# Shaping a nanobody against an HPt domain

Target, an HPt domain-containing protein from Halieaceae: MILGKFRAEIAGDIAALGELAASGDPEPIRALAHRLKGTCSNAQAMPISNVAKLLQTAMAAGDMSQAPGLINALQLERESLEQYLADKGL

Starting nanobody: QVQLQESGGGLVQAGGSLRLSCAASGSTSGINAMGWYRQAPGKQRELVAVIVRSFKYYADSVKGRFTISRDNAKNTVYLQMDSLRPEDTAVYYCNANRYGYVPQQYWGQGTQVTVSS

The predicted pose of the binder on its target:
């Protein structure tokens, strides 16, 4: 996987999660969180993958109240990854 | 305000195909998620499919038979419905969502799909 493509894809997926949350339906959010978990796990981005798993689990239970906080946590972990990459000159 | 206009509904025999269209007009900037819901008589409205950015979601009951797509230049979302079954009979509603400080949701008037055996 090309690093730039991976970074763009997870940024887009997290943005899409926020946009889906406006609908109030948990199932599309669960499905996208599952994909994000797999993408990040395959790329060894485990902090993002672990939060995606929490979001997937909450949406599978229908608990929309957790969606805003967990989506925000995804964004914070993505920002932490971006900072780590910037520190490495990438 | 956003107006959603559905088209493409009708009567079709089981096993047949229909293509629904939903054209969005008005203040469409910021419309990110678009999709289709359906409501059969005596049932609650249910999500059929949604498209947001490159992500597509389908209800289990239609997965593999229905395909959602979007033409951003025309602000139009499509639902290709293949291998139709009598249980797909419903009014199909287009839905659009604007994400932002005050999220907004818009609905079309609905288009009838009737699948005869």
């Amino acid at each position: 996987m090309i690093l730039g493509k991976f970074r763009a894809e997870i940024a887009g997926d997290i943005a899409a999660l926020g946009e889906l949350a406006a609908s109030g339906d948990p199932e599309p959010i669960r499905a996208l969180a599952h994909r994000l978990k797999g993408t990040c796990s395959n790329a060894q981005a485990m902090p993002i993958s672990n939060v995606a798993k929490l979001l997937q689990t909450a949406m599978a239970a229908g608990d929309m109240s957790q969606a805003p906080g967990l989506i925000n946590a995804l964004q914070l972990e993505r920002e932490s990854l971006e900072q780590y990459l910037a520190d490495k000159g990438l | 305000q956003v107006q959603l206009q559905e088209s493409g509904g009708g009567l079709v025999q089981a096993g047949g195909s229909l293509r629904l269209s939903c054209a969005a007009s008005g203040s469409t900037s910021g419309i990110n998620a678009m999709g289709w819901y359906r409501q059969a008589p005596g049932k609650q409205r249910e999500l059929v499919a949604v498209i947001v950015r490159s992500f597509k979601y389908y209800a289990d009951s239609v997965k593999g038979r229905f395909t959602i797509s979007r033409d951003n230049a025309k602000n139009t979302v499509y639902l290709q419905m293949d291998s139709l079954r009598p249980e797909d009979t419903a009014v199909y509603y287009c839905n659009a969502n604007r994400y932002g400080y005050v999220p907004q949701q818009y609905w079309g008037q609905g288009t009838q799909v009737t699948v005869s055996s």

The site is largely helical, running from the target's Gly12 to Arg35, with Asp25 in a loop. It mixes nonpolar residues such as Leu20, Pro28 and Leu32 with charged ones such as Glu19. Numbering is sequential along each chain, not by an antibody scheme.

All structures and binding outcomes here are predictions from modelled interfaces, not measurements. Each variant is made from the baseline, the best design so far, and compared with it.

## 1. R53Q and Y99A

Variant R53Q/Y99A is predicted to behave as a severely compromised binder, with no reliable pose. In the baseline, Arg53 of CDR2 forms a salt bridge with the target's Glu19 and rests on its Ala16, while Tyr99 of CDR3 covers target Gly18 and Glu19. Glutamine lacks the charge and alanine the ring, so either loss could matter.

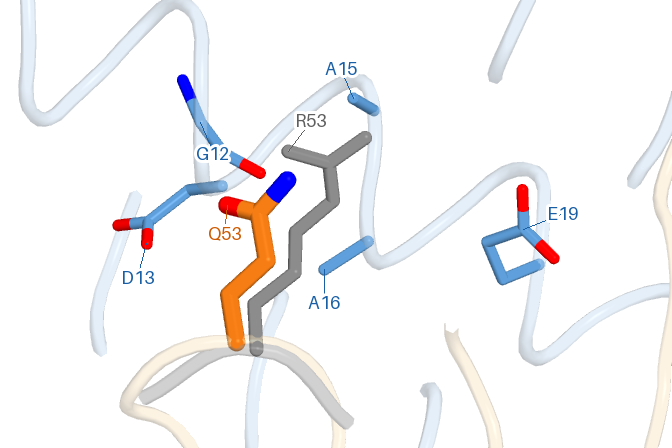
R53Q near target Ala16 and Glu19, with the old side chain gray, the new one orange and target residues blue. Each close-up shows one of several predicted models, with close polar atoms joined by dashes; the text goes by what most predictions agree on, which may be fewer bonds.

## 2. V50P, F55I and Y57E

The prediction for V50P/F55I/Y57E is strongly affinity-reducing, and the pose is uncertain. All three positions lie in CDR2. Val50 normally meets target Leu20 and Pro28, Phe55 meets target Leu20, Ala31 and Leu32, and Tyr57 meets target Glu27, Pro28 and Ala31. Proline may distort the strand, both rings are gone, and the new glutamate could repel target Glu27.

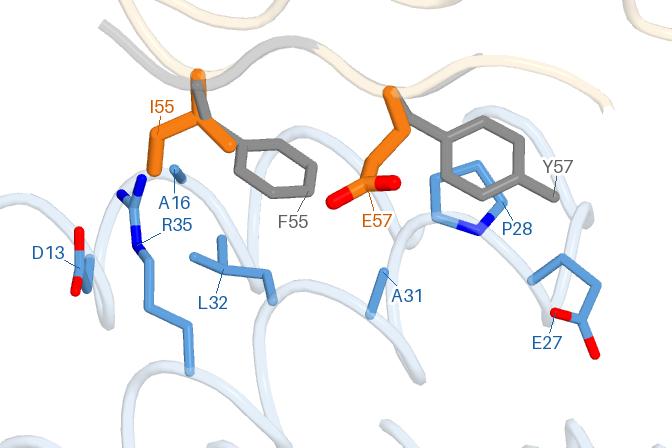
F55I and Y57E, laid onto the baseline pose, near target Glu27, Pro28 and Leu32.

## 3. N32L, S54E and F55I

The model suggests that N32L/S54E/F55I binds far less strongly than the baseline, and it finds no settled pose. Leucine cannot make the hydrogen bond from Asn32 in CDR1 to target Glu19, and isoleucine lacks the flat face of Phe55. Ser54 only grazes target Arg35, so any attraction its acidic replacement offers seems insufficient.

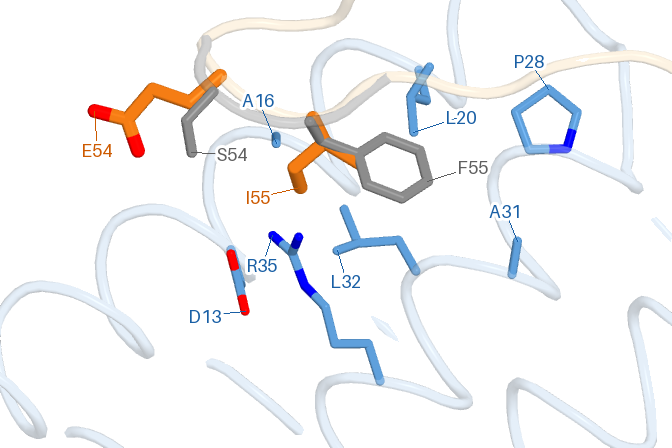
F55I and S54E, laid onto the baseline pose, near target Leu32 and Arg35.

## 4. A33V, V52T and F55L

Predicted binding by A33V/V52T/F55L trails the baseline by a wide margin, without a dependable pose. Ala33 in CDR1 only brushes target Glu19, whereas Val52 in CDR2 sits against target Ala16, Glu19 and Leu20. Threonine brings a hydroxyl to that partly nonpolar spot while position 55 loses its ring, and their effects cannot be separated.

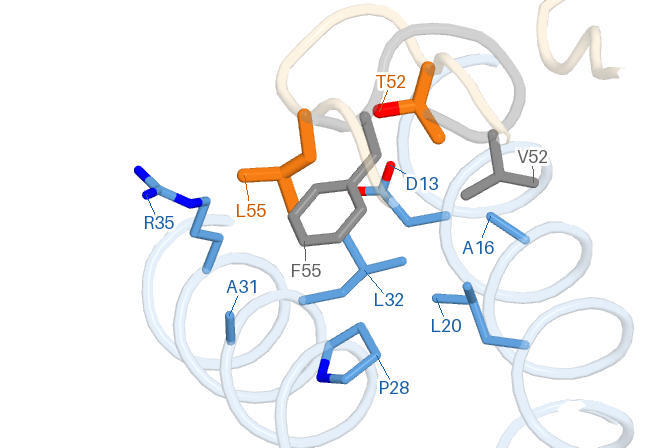
F55L and V52T near target Ala16, Leu20 and Leu32.

## 5. F55W and Y57V

Compared with the baseline, F55W/Y57V is computed to be a much weaker binder, with an unresolved pose. Tryptophan may be too bulky for the space Phe55 fills beside target Leu20 and Leu32. Valine may be too short to cover target Glu27, Pro28 and Ala31 as Tyr57 does.

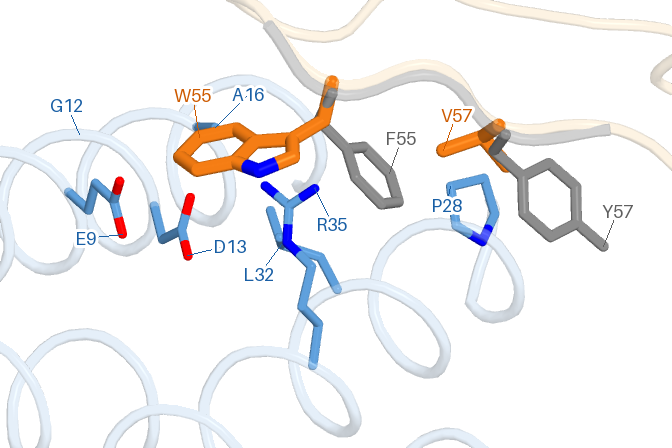
F55W and Y57V, laid onto the baseline pose, near target Pro28, Leu32 and Arg35.

## 6. V50I, V52L and Y57D

Variant V50I/V52L/Y57D behaves in the model as a badly compromised binder that finds no clear placement. Both valines already touch target Leu20, so enlarging them together may crowd it. Aspartate also replaces the Tyr57 ring with a negative charge near target Glu27.

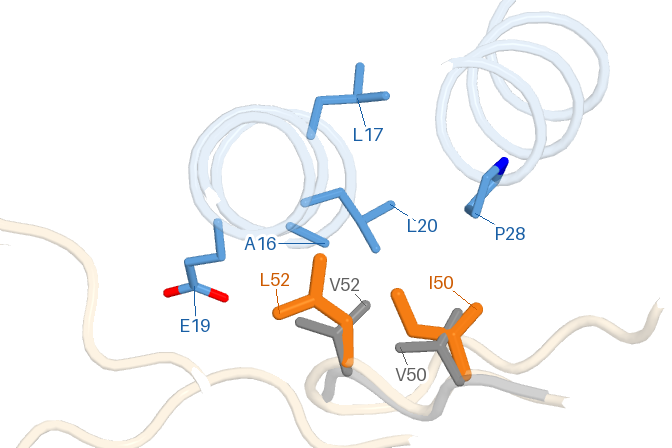
V52L and V50I, laid onto the baseline pose, near target Leu20 and Pro28.

## 7. V50T, V52H and Y57V

The changes V50T/V52H/Y57V are predicted to reduce affinity sharply, again leaving the pose in doubt. Threonine and histidine make the surface facing target Leu20 more polar, and valine removes the ring over target Pro28. The loss of nonpolar packing is a plausible shared cause.

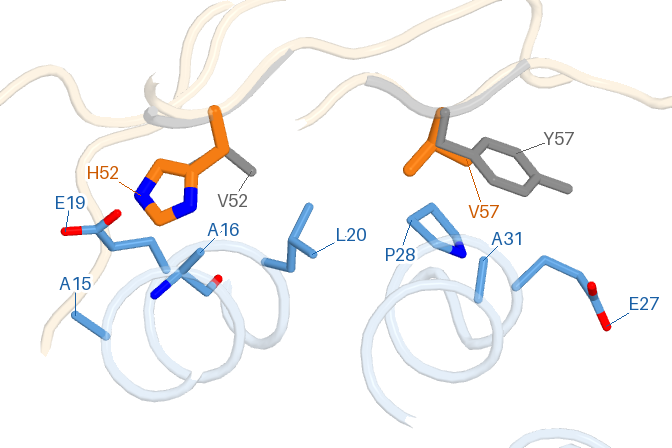
Y57V and V52H, laid onto the baseline pose, near target Leu20, Glu27 and Pro28.

## 8. N97I

It seems from the model that N97I binds more strongly than the baseline. Asn97 in CDR3 touches only target Ser23, while isoleucine reaches target Ala22 as well. The nanobody's Gln105 also gains a hydrogen bond to the backbone of that alanine. A branched hydrocarbon probably suits these small residues better than an amide does. This variant becomes the baseline.

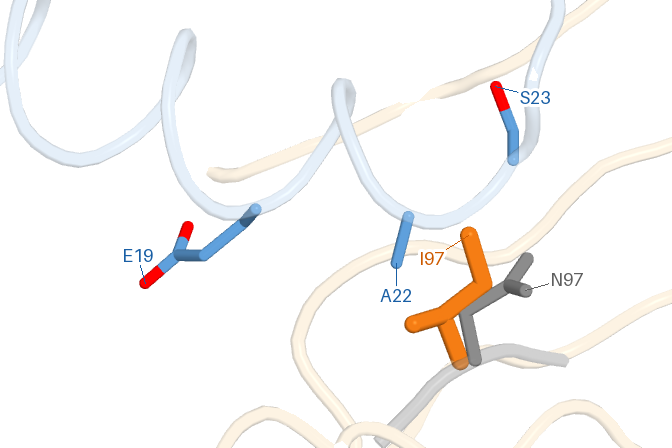
N97I near target Ala22 and Ser23.

## 9. A33V, V52A and R98K

Computed binding by A33V/V52A/R98K surpasses that of the baseline. Val33 now packs against target Glu19 and Leu20, where alanine had no lasting contact. Ala52 keeps target Leu20 but gives up Ala16 and Glu19. Position 98 in CDR3 makes no steady contact with either side chain.

Elsewhere, Arg53 gains target Ala15 and Phe55 gains target Pro28. Moving bulk from position 52 to 33 may let the helix seat better, though no single change can take the credit. All three are carried forward.

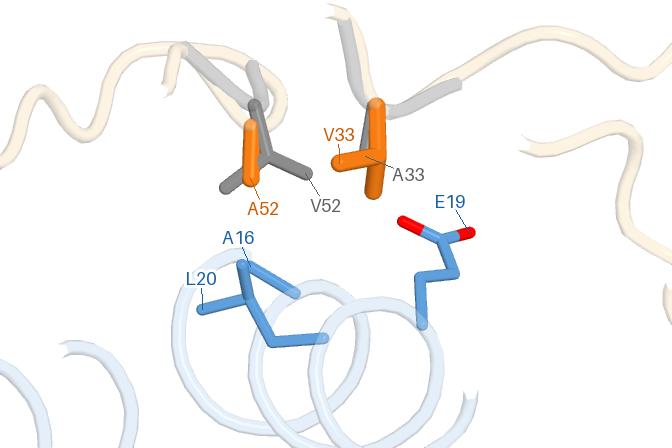
V52A and A33V near target Ala16, Glu19 and Leu20.

## 10. V50S and Y57F

As a variant of the baseline, V50S/Y57F is predicted to be about as effective a binder, but in a different pose. Both positions leave the patch around target Pro28 for target Asn72, which Ser50 hydrogen-bonds to and Phe57 packs against. The tie therefore does not show that the original site tolerates these changes, and the baseline stays.

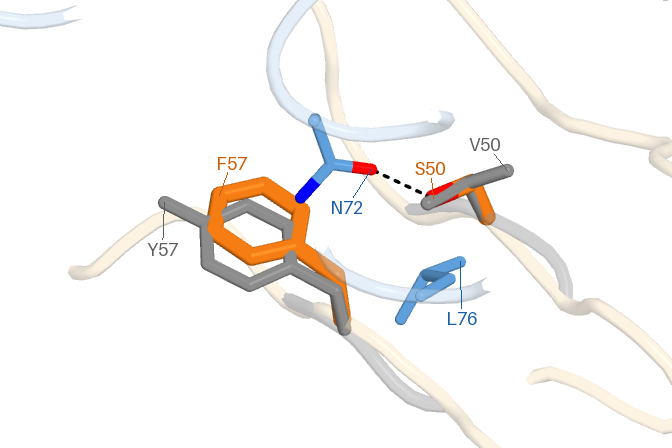
Y57F and V50S near target Asn72 and Leu76, with the baseline nanobody laid onto the new pose.

## 11. Y57W and I97V

Variant Y57W/I97V is expected to behave as a compromised binder. Trp57 keeps target Glu27 and Pro28 but loses Ala31, while Val97 retains both partners of isoleucine. Framework Leu47 picks up target Asp25. The larger ring may fit less well, or the shorter valine may pack more loosely.

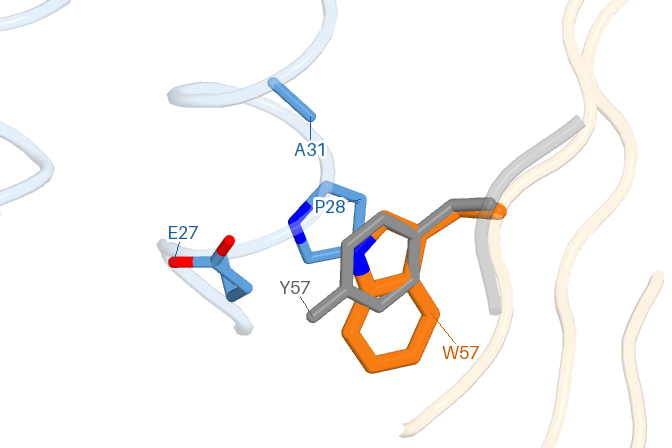
Y57W near target Glu27, Pro28 and Ala31.

## 12. K56I and Y99S

The prediction for K56I/Y99S is affinity-enhancing. Position 56 in CDR2 has no steady target contact before or after, and Ser99 touches target Glu19 as tyrosine did. Val33 loses its packing on that glutamate, and Pro103 loses target Ala22. The contacts do not explain the gain, but they do suggest that position 99 needs no ring. Both changes join the baseline.

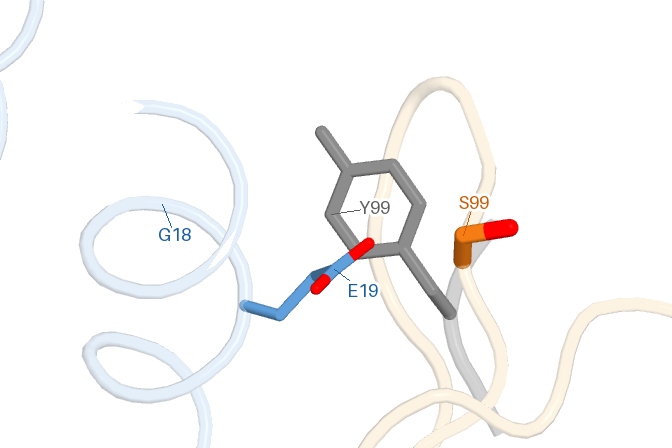
Y99S near target Gly18 and Glu19.

## 13. R53Q, F55V and S99E

R53Q/F55V/S99E appears, by prediction, to bind far less strongly than the baseline, with no trustworthy pose. Target Glu19 loses its salt-bridge partner and could face a like charge at position 99. Valine is also unlikely to span target Pro28, Ala31, Leu32 and Arg35, all of which Phe55 now touches.

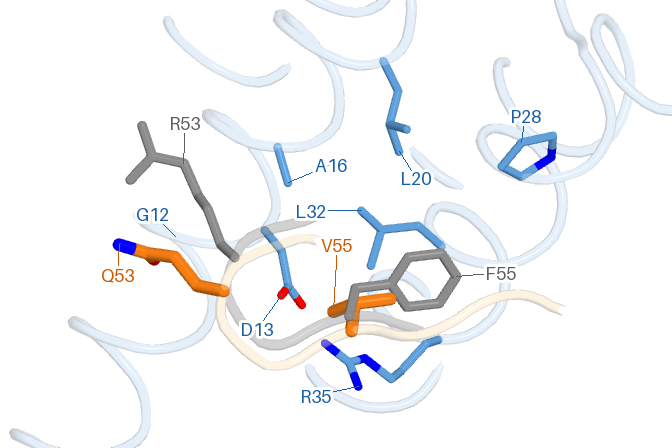
F55V and R53Q, laid onto the baseline pose, near target Ala16, Leu32 and Arg35.

## 14. R53K

Modelled binding by R53K falls far behind that of the baseline. Arginine lies across target Ala15 and Ala16 and pairs with Glu19, but lysine holds no steady contact. Val50 and Ala52 both lose target Leu20, and Val50 loses Pro28 too, although Val33 regains target Glu19.

This lone change shows that a positive charge is not enough in the model. Arginine's reach and flat, multiply hydrogen-bonding tip probably help hold CDR2 in place.

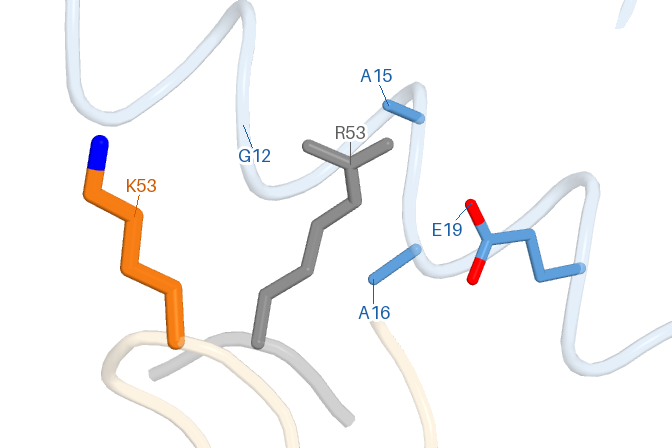
R53K near target Ala15, Ala16 and Glu19.

## 15. N32G, F55Y and Y57R

Relative to the baseline, N32G/F55Y/Y57R is predicted to be a far weaker binder, and its placement is uncertain. Glycine removes the side chain that hydrogen-bonds to target Glu19, and Tyr55 adds a hydroxyl near target Leu32. Arg57 could in principle pair with target Glu27, but it gives up the ring over Pro28.

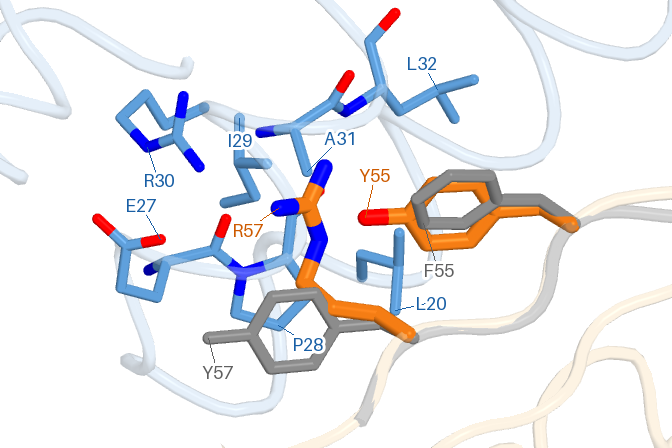
F55Y and Y57R, laid onto the baseline pose, near target Glu27, Pro28 and Leu32.

## 16. S54N and Y57A

Variant S54N/Y57A is computed to behave as a heavily compromised binder with no convincing pose. Ser54 has only a glancing contact with target Arg35, whereas Tyr57 covers target Glu27, Pro28 and Ala31. Cutting that ring back to a methyl group is the likelier cause, though it is not tested alone.

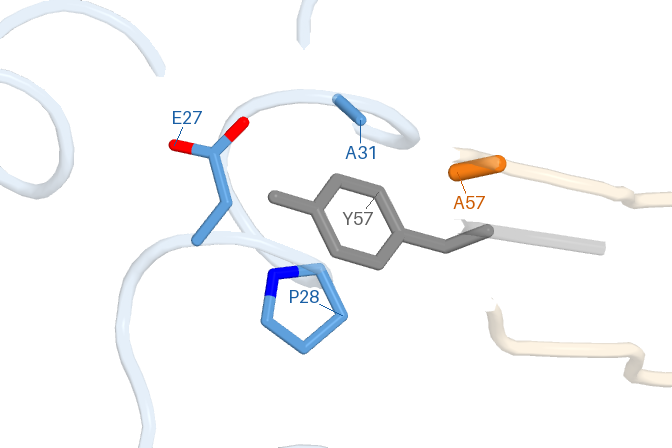
Y57A near target Glu27, Pro28 and Ala31.

## 17. F55L

F55L is predicted to be strongly affinity-reducing. Leucine keeps target Pro28, Ala31 and Leu32 but no longer packs on Arg35. Arg53 slips from target Ala15 and Ala16 to Gly12, and Val50 loses target Leu20. New contacts from Val33 to target Leu20 and from the Ser54 backbone to target Arg35 do not compensate.

Hydrophobicity alone thus seems insufficient here. The phenyl ring's shape probably positions its neighbours as well.

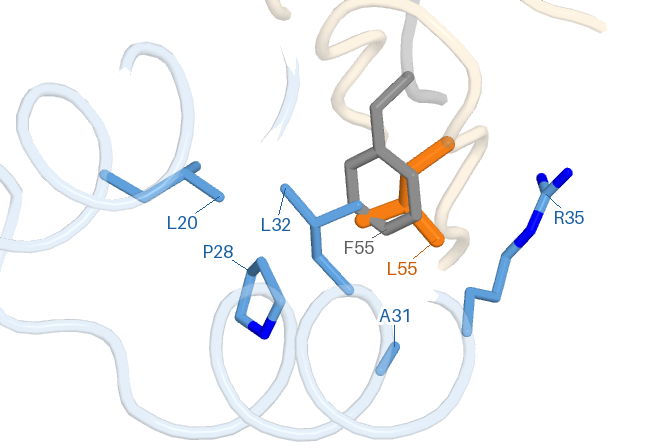
F55L near target Pro28, Ala31, Leu32 and Arg35.

## 18. R53L, F55I and S99K

The model suggests that R53L/F55I/S99K binds much less strongly than the baseline, and it cannot place the nanobody reliably. Leu53 cannot form the salt bridge to target Glu19, and Ile55 lacks the ring that meets target Leu32 and Arg35. Lysine at position 99, previously beside that glutamate, does not rescue the combination.

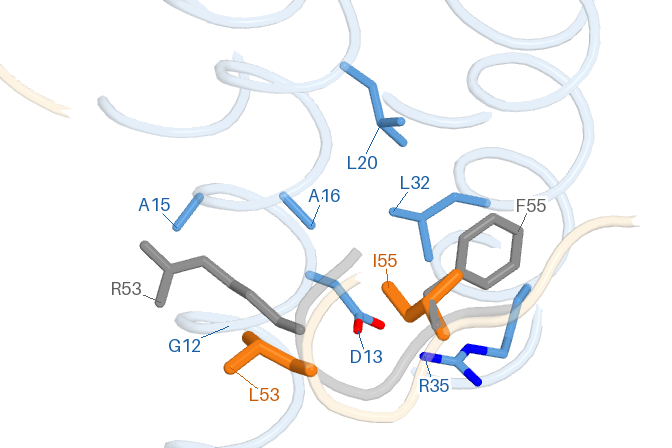
F55I and R53L, laid onto the baseline pose, near target Ala16, Leu32 and Arg35.

## 19. G30S, V33G and I97G

Predicted binding by G30S/V33G/I97G lags far behind the baseline. Position 30 in CDR1 has no steady contact either way. Gly33 makes a backbone hydrogen bond to target Glu19, but Asn32 loses its own, and Gly97 gives up target Ala22 and Ser23.

Ala52 gains target Ala16 and Glu19, and Gln105 bonds to the backbone of target Ser23, yet these do not offset the losses. The two new glycines probably cost packing and add flexibility.

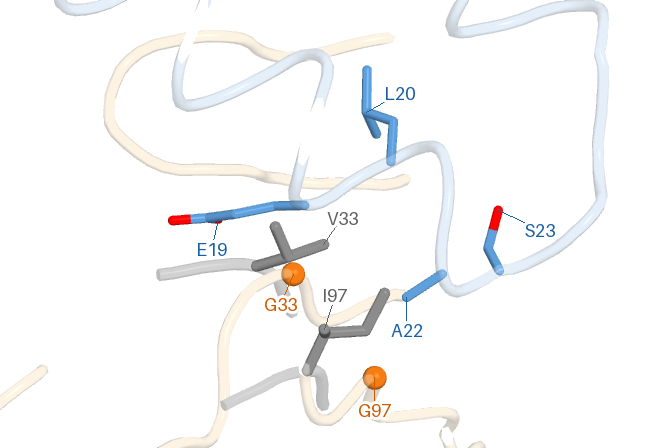
I97G and V33G near target Glu19, Ala22 and Ser23.

## What this target wants from a binder

The best design is variant 12, which carries A33V, V52A, K56I, N97I, R98K and Y99S. It has a confidently modelled interface and is predicted to bind far better than the starting nanobody.

Final sequence: QVQLQESGGGLVQAGGSLRLSCAASGSTSGINVMGWYRQAPGKQRELVAVIARSFIYYADSVKGRFTISRDNAKNTVYLQMDSLRPEDTAVYYCNAIKSGYVPQQYWGQGTQVTVSS

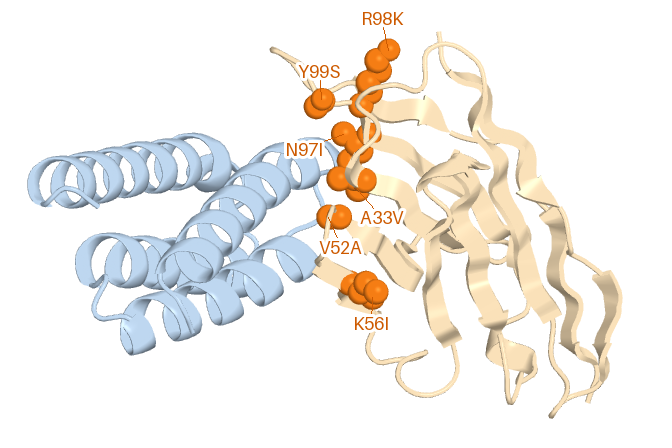
The final complex, with the target pale blue, the nanobody pale orange and side chains that differ from the start as orange spheres.

The predictions favor an interface carried by CDR2. They call for arginine at 53 to pair with target Glu19, and phenylalanine at 55 to span target Pro28, Ala31, Leu32 and Arg35. Even lysine and leucine, respectively, are poor substitutes. Tyrosine at 57 also appears preferred over target Pro28, though that evidence comes only from combined changes.

Around target Leu20, the predictions favor compact nonpolar side chains: Val50 and Ala52, with Val33 nearby. Isoleucine at 97 suits target Ala22 and Ser23, and a small serine is acceptable at 99. The final model also keeps hydrogen bonds from Asn32 to target Glu19, from framework Tyr37 to target Asp25, and from Gln105 to the backbone of target Ala22.

The predictions argue against losing the arginine or either CDR2 ring. More tentatively, they disfavor bulky or polar groups against target Leu20, acids facing target Glu19 or Glu27, and glycine in place of side chains that contact the target.